A minibinder on the helical face of a winged helix protein

The surface this binder covers is mostly helical, a hydrophobic stretch of leucine, phenylalanine and methionine bordered by polar and charged side chains. It belongs to a winged helix DNA-binding protein from Candidatus Nanohaloarchaeota archaeon SVXNc. All structures and binding changes described here are computed, not measured.

Target sequence: MKSKTQSKARELFLKDKPTEIAIAVKRKPSLNARKISETTDTTYSHAVRVLNKMEKLDLLNSKRKGRSKKYSLTEKGDKLSEGLIETFGISPKESELERNLE

Starting binder, 65 residues: HMSEKELMEIEVEKAEKAWEAAKAQIREEGKKESPDDVEDHIDVVGMIILGEAIEKVKALLAAQQ

Predicted starting complex, target first:
């Protein structure tokens, strides 16, 4: 059973969409914003706003490949996401797993 | 030596205080931004602050060995 402190911290700090976006990028780098929004079940505009903030705060990088920007985690973003996943037992959504099985 | 639970309690409390201060600062600096941009900024910073608290706990546990 997780401690009361861990449960409170998860509920207080971790909003669904920024956490889901970080995990999506960690599991499959080089996604563009459209694919990230689909994977996390969020609007394109919301995903772009979060990605821009994460990039500005040095959690991820973008590189232009072909027609669109592709995203990957920085070292900082990767360590931070790994710690969150390990501490809170966060899993990817079932729809993401279905796509990755192909 | 402190347990992981005790360290987590301390570092999460520090993180809560840091996040309240950060939210106030982000709202002040973001008066010219859309409310959605400000809230997304706050949410990402909250994730960072919690993640950094977790890294601190892990580092402190490692240093006790």
């Amino acid at each position: 059973m997780k401690s009361k402190t861990q449960s409170k911290a998860r509920e207080l700090f971790l909003k669904d969409k920024p956490t889901e976006i970080a995990i999506a990028v960690k599991r499959k780098p080089s996604l563009n914003a459209r694919k990230i929004s689909e994977t996390t079940d969020t609007t394109y505009s919301h995903a772009v706003r979060v990605l821009n903030k994460m990039e500005k705060l040095d959690l991820l990088n973008s590189k232009r490949k072909g027609r669109s920007k592709k995203y990957s985690l920085t070292e900082k973003g990767d360590k931070l996401s790994e710690g969150l996943i390990e501490t809170f037992g966060i899993s990817p959504k079932e729809s993401e797993l279905e796509r990755n099985l192909e | 030596h402190m347990s992981e639970k005790e360290l987590m309690e301390i570092e999460v409390e520090k993180a809560e205080k840091a996040w309240e201060a950060a939210k106030a600062q982000i709202r002040e600096e973001g008066k010219k931004e859309s409310p959605d941009d400000v809230e997304d900024h706050i949410d990402v910073v909250g994730m960072i602050i919690l993640g950094e608290a977790i890294e601190k706990v892990k580092a402190l546990l490692a240093a006790q060995q």

The binder's first helix lies against target T5, A9, L12 and F13. Its second runs from target H46, R49 and K53, across M54, L57, L80 and L84, to T87 and F88. Every change is made in the binder, and each mutant is compared with its parent, the best design so far.

We begin with D40Q/I48D/G51V. Binder D40 hydrogen-bonds to target H46, pairs with R49 and touches V50. Binder I48 rests on target L57, L59 and L80, while binder G51 grazes L80 and L84. With these changes in place, the binder is predicted to underperform the parent by a wide margin. No reliable pose emerges, so there are no new contacts to read. A carboxylate among leucines is probably costly, though the lost charge at 40 or crowding at 51 could also contribute.

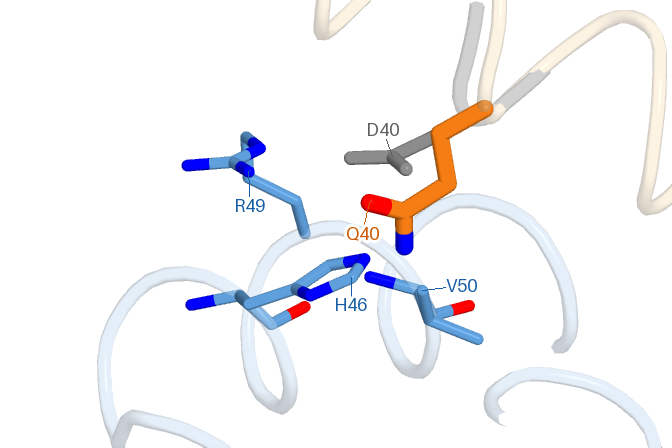
D40Q, laid onto the parent's pose near target H46, R49 and V50, with the old side chain gray, the new one orange and target residues blue. In every panel, a dashed line is a polar contact in that particular model; only those that persist from model to model count as bonds in the text.

D36T/M47L/I48M alters I48 again, along with D36, which leans on target R49, and M47, which reaches target L14, P18, T19 and L84. The predicted association seems to hold, and the parent stays. The leucine gives up target L14, the methionine trades L80 for K76, and the threonine still meets R49. Both central positions remain hydrophobic, which may be why the reshuffling is tolerated.

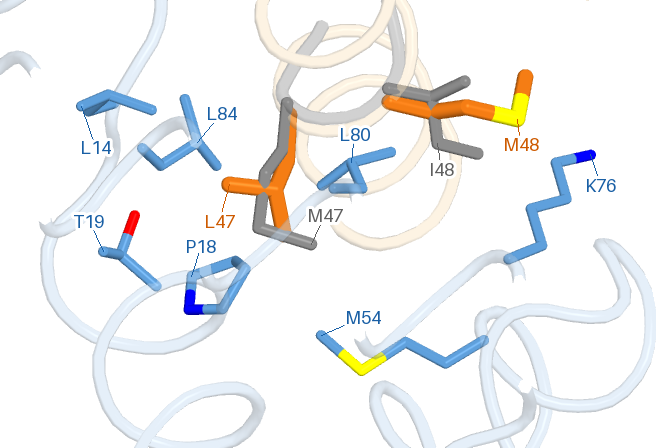
M47L and I48M among target L14, P18, T19, M54, K76, L80 and L84.

E9R/D36N/K58A changes D36, E9 against target T5, and K58, which forms a salt bridge with target E86. The modelled complex forms about as readily, so nothing is carried forward. The asparagine keeps target R49, the arginine only brushes T5, and the bridge to E86 is gone. That ion pair seems dispensable, perhaps because water competes well for charges at the rim.

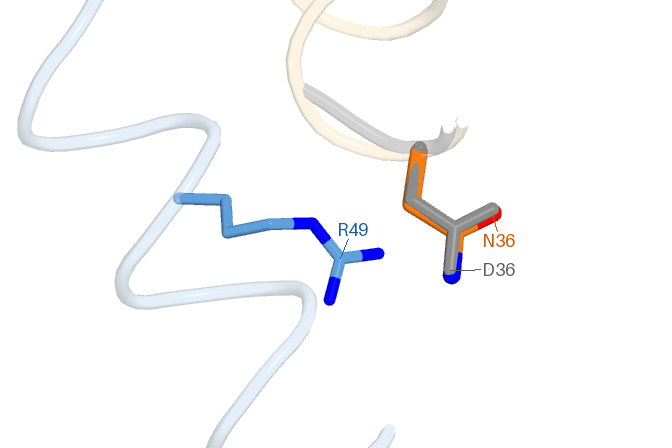
D36N beside target R49.

In H41F/D43N/M47A, the outgoing histidine touches target K53, the aspartate touches target K15, and the methionine sits among target L14, P18, T19 and L84. The predicted hold on the target is much looser. The phenylalanine adds target L57 and the asparagine shifts to P18, but the alanine hardly reaches L14 and L80. Since leucine was tolerated at 47, I suspect the loss of hydrophobic bulk there, although it is not tested alone.

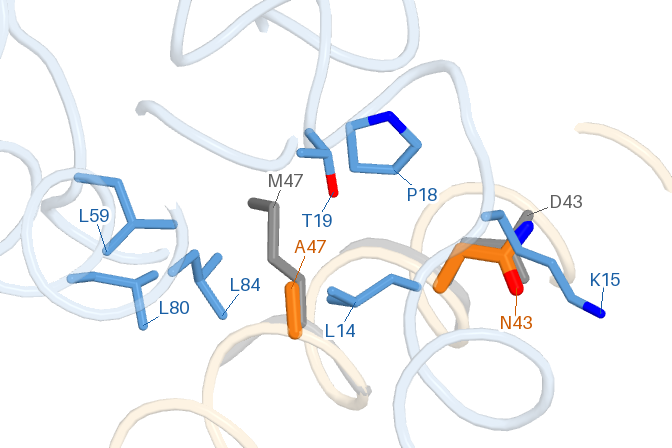
M47A and D43N with target L14, K15, P18, T19, L59, L80 and L84.

Next is A15G/V44T/I49V. Binder A15 sits against target F13, which binder I49 just brushes, and binder V44 nestles against target P18, M54 and L57. In the prediction, this binder falls far short of the parent. The glycine loses target F13, the valine at 49 contacts it, and the threonine meets K53 and L57 but leaves P18 and M54. A hydroxyl in a greasy site and a helix-weakening glycine are both plausible causes.

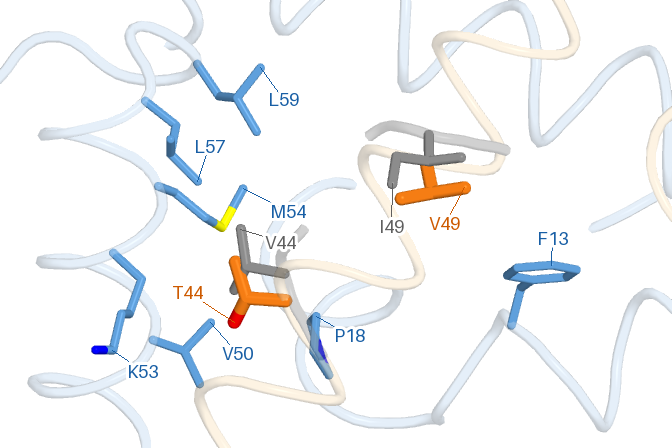
V44T and I49V with target F13, P18, V50, K53, M54, L57 and L59.

A15R/D40E/L50F revisits A15 on target F13 and D40 on target H46, R49 and V50, and replaces L50, which contacts target A9, F13, L14, L84 and F88. The computed association deteriorates sharply. The arginine makes no lasting contact, the glutamate keeps target H46 but no longer forms the R49 salt bridge, and the phenylalanine retains only F13 and F88. Each longer side chain seems to fit less well, so the blame cannot be assigned to one.

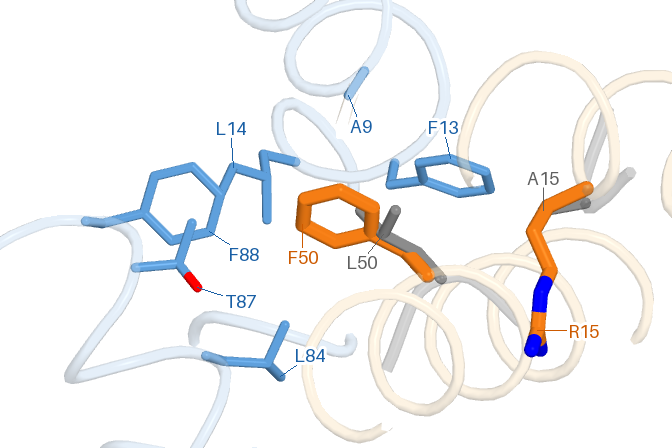
L50F and A15R with target A9, F13, L14, L84, T87 and F88.

E33S/V44N/G51L replaces a loop glutamate paired with target K53, the valine on target P18, M54 and L57, and the glycine near target L80 and L84. The complex is predicted to form far less readily, and no dependable pose is found. The E33 bridge also vanished harmlessly in D36T/M47L/I48M, which points toward the polar amide at 44 or the bulk at 51.

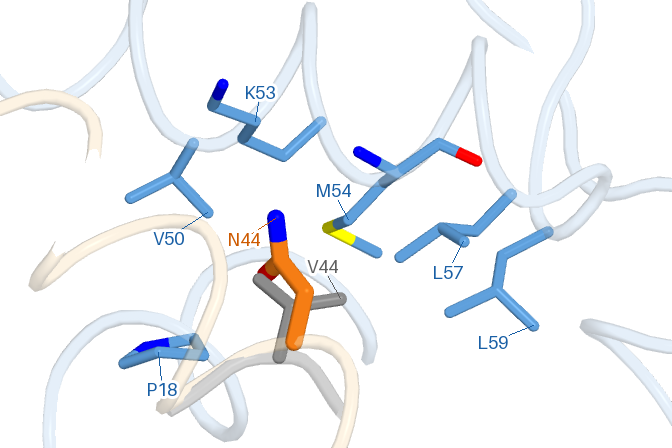
V44N, laid onto the parent's pose near target P18, V50, K53, M54, L57 and L59.

W19F is a single change, to a tryptophan lying on target L12 and F13. The predicted hold is tighter, and this mutant becomes the parent. The phenylalanine keeps target F13 and lets go of L12. The smaller ring may seat more comfortably, but the contacts alone do not explain the gain.

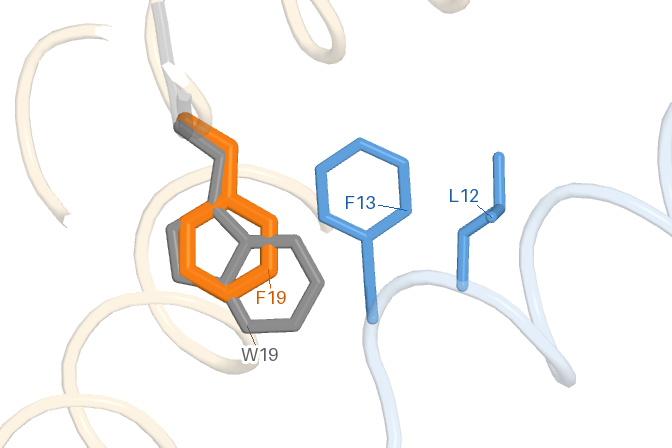
W19F beside target L12 and F13.

On that background comes K5E/M8F/L50I. Binder K5 has no stable partner, binder M8 skims target T5, Q6 and T87, and binder L50 occupies the patch around target F13 and F88. With these changes, the binder is predicted to outbind the parent, and all are kept. The glutamate hydrogen-bonds to target S3, the phenylalanine settles onto T5, Q6 and T87, and the isoleucine holds A9, F13 and F88 while releasing L14 and L84. Firmer contact with the target's N-terminal end is a reasonable explanation, though the contributions are not separated.

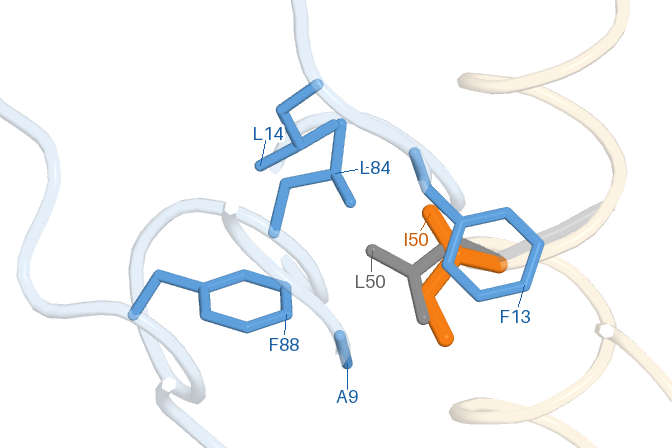
L50I with target A9, F13, L14, L84 and F88.

E13A removes a glutamate that has no persistent contact with the target. The modelled association seems to hold, and the parent is retained. The alanine makes no contact either, as expected for a position outside the interface.

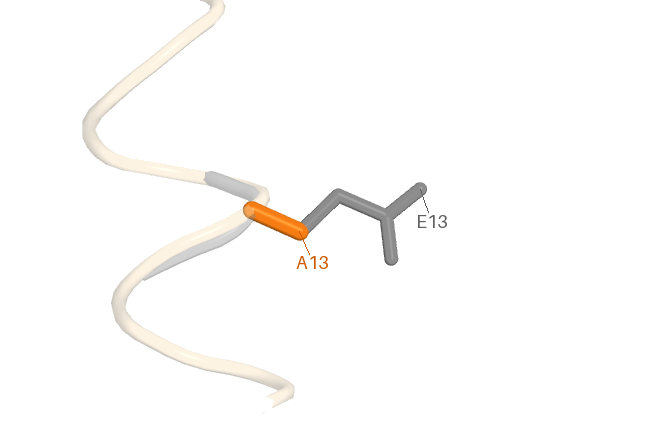
E13A, with no target residue near enough to draw.

E9S/V12F/F19L changes E9 on target T5, V12 on target T5 and A9, and F19 on target F13. The complex is predicted to form less readily. The serine hardly meets target T5 and the leucine keeps F13, while the new phenylalanine spreads over T5, Q6, A9 and F88. Meanwhile binder F8 loses target T5 and binder I50 loses target A9. The ring at 12 may displace its neighbours, or the aromatic at 19 may be missed.

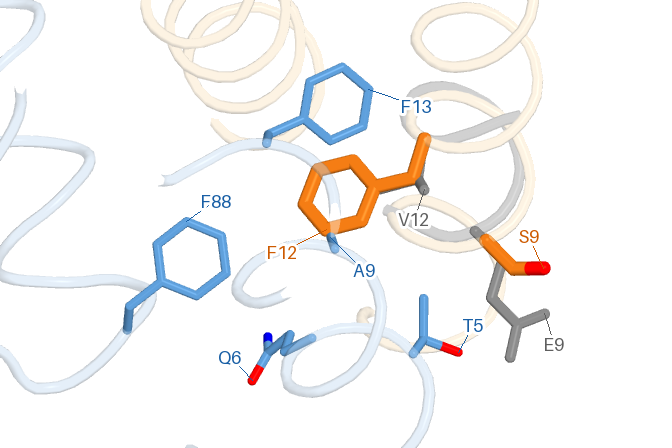
V12F and E9S with target T5, Q6, A9, F13 and F88.

F19M/I54D/K58M replaces F19 on target F13, I54 on target G83, L84 and T87, and K58 opposite target E86. The computed hold is looser. Methionine 19 still touches target F13, methionine 58 grazes T87, and the aspartate hydrogen-bonds to T87 but abandons G83 and L84. Losing the E86 bridge was tolerated earlier, so the likelier costs are the charge at 54 and, again, the missing ring at 19.

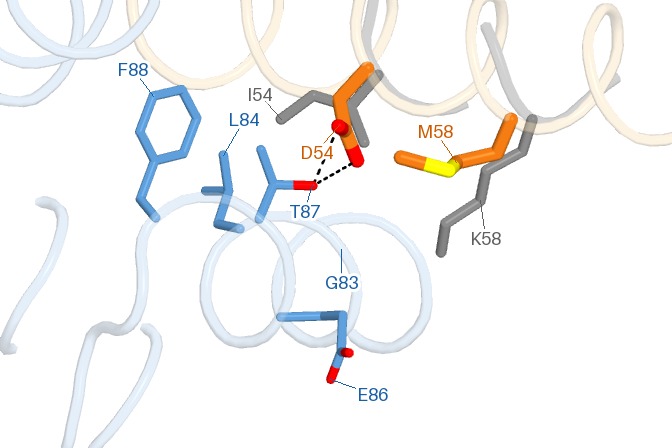
I54D and K58M with target G83, L84, E86, T87 and F88.

In F8L/D36S/I48L, the old phenylalanine covers target T5, Q6 and T87, the aspartate now only skims target R49, and the isoleucine meets target L57, L59 and L80. The binder appears to match the parent in predicted binding, and the changes are dropped. Leucine 8 keeps only target T5, the serine stays marginal, and leucine 48 keeps L57 and L80. Position 48 seems to need hydrophobicity more than a particular shape, and the ring at 8 does not look essential.

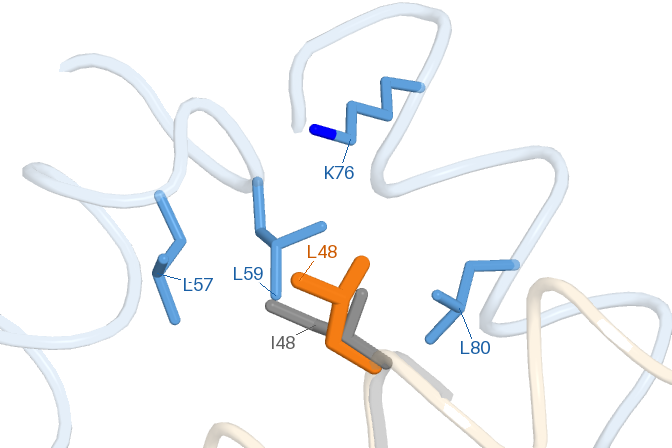
I48L with target L57, L59, K76 and L80.

K32G/D36E/K56T swaps two lysines that make no regular target contact, plus D36 at the edge of target R49. The predicted association is essentially unchanged, so the parent stands. The glutamate lies against target R49 without forming a salt bridge, and the other two remain out of contact. These positions are probably too peripheral to matter much.

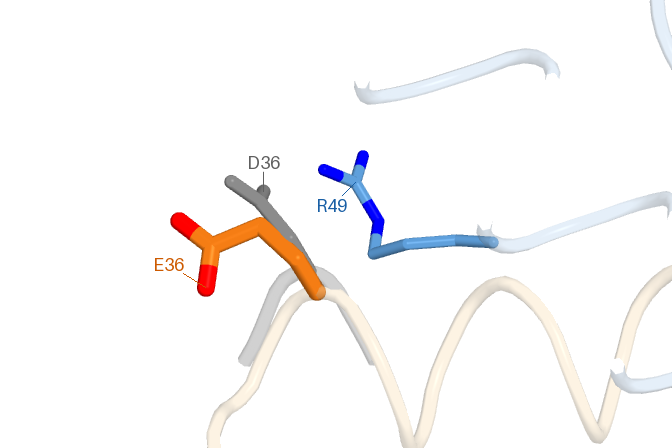
D36E beside target R49.

For A15F/E16D/V44A, the parent has A15 on target F13, E16 paired with target K8 and touching L12, and V44 on target K53, M54 and L57. The modelled complex forms much less readily. The phenylalanine and aspartate both touch target F13, the K8 bridge is lost, and the alanine only grazes the valine's former partners. An underfilled site at 44 is a likely cost, and the ring may be too large for 15.

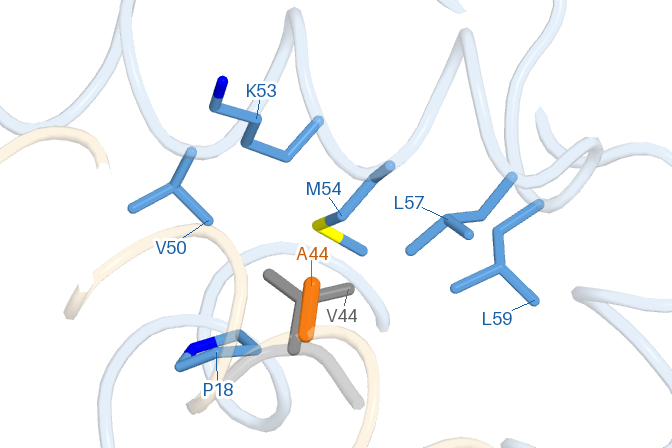
V44A with target P18, V50, K53, M54, L57 and L59.

E13A/D43W/G51S combines the noncontacting E13 with D43, which touches target K15, and G51, which is barely within reach of target L80 and L84. The predicted hold is tighter, making this the new parent. The tryptophan lies across target F13, L14, K15 and P18, the serine meets L80, and binder M47 picks up target T19 and L80. E13A was neutral alone, so the gain probably comes from the broad indole covering nonpolar surface, the serine filling a small gap, or both.

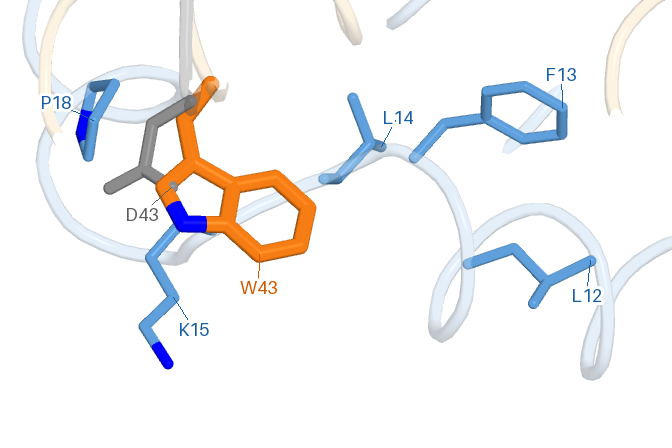
D43W with target L12, F13, L14, K15 and P18.

E16M/F19W/V44W then changes E16 on target K8 and L12, F19 on target F13, and V44 on target K53, M54 and L57. The binder is predicted to fare far worse than the parent, with no trustworthy pose. Tryptophan at 19 undoes an earlier gain but did allow a pose in the starting design, so overfilling position 44 is my main suspect.

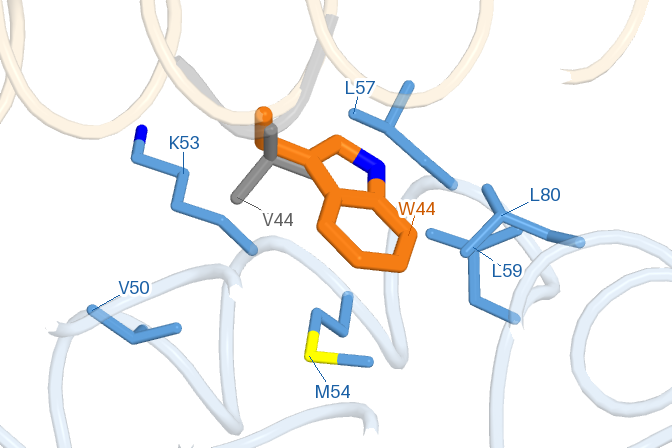
V44W, laid onto the parent's pose near target V50, K53, M54, L57, L59 and L80.

E16V alone removes the glutamate that pairs with target K8 and touches L12. The computed association seems to hold, and the parent remains. The valine contacts target F13 instead. Either the salt bridge is worth little or the new nonpolar contact offsets its loss.

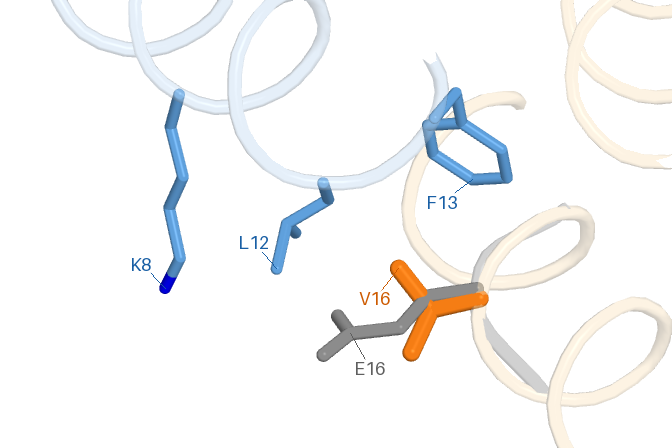
E16V with target K8, L12 and F13.

E9I/E16Q/D37E alters that same glutamate, together with E9, which skims target T5, and D37, which skims target R49 and K53. The complex is predicted to form as readily as before, and the changes are not kept. The isoleucine rests on target T5, the glutamine keeps L12 without the K8 bridge, and glutamate 37 stays marginal. Once more, the rim seems forgiving.

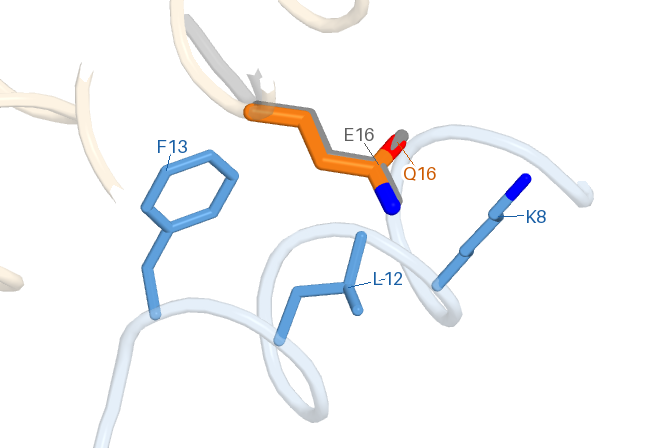
E16Q with target K8, L12 and F13.

The best design therefore carries K5E/M8F/E13A/W19F/D43W/L50I/G51S. It is predicted to bind far better than the start, with a confidently modelled interface.

Final binder: HMSEEELFEIEVAKAEKAFEAAKAQIREEGKKESPDDVEDHIWVVGMIIISEAIEKVKALLAAQQ

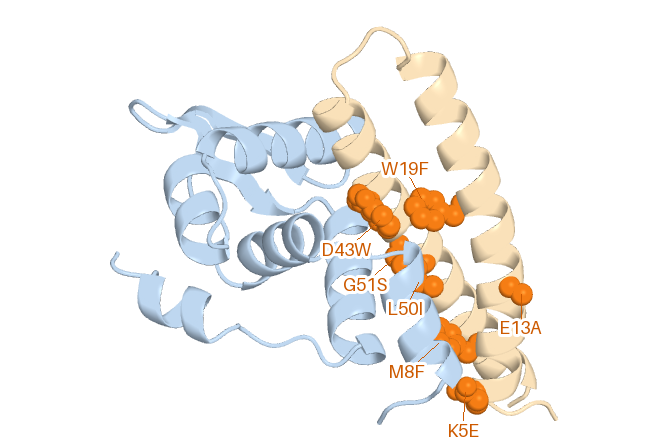
The final complex, with the target pale blue, the binder pale orange and side chains that differ from the start as orange spheres.

For this target, the predictions favor a closely fitted hydrophobic stripe along the binder's second helix. Valine suits 44, against target M54 and L57: every mutant with a smaller, larger or polar residue there does much worse, though always alongside other changes. Methionine or leucine suits 47, near target P18 and L84, and isoleucine, leucine or methionine suits 48, on target L57. Aliphatic side chains are favored at 50 and 54, toward target F88 and T87, and a small residue at 51.

Around target F13, the favored binder residues are phenylalanine at 19, alanine at 15 and tryptophan at 43, while valine at 12 and phenylalanine or leucine at 8 cover target T5. Aspartate at binder 40, engaging target H46 and R49, is the polar contact most worth keeping, whereas binder 9, 16, 36 and 58 accept varied side chains. The predictions argue against charge at 48 or 54, trimming 44 or 47 to alanine, and bulky residues at 12, 15, 44 or 51.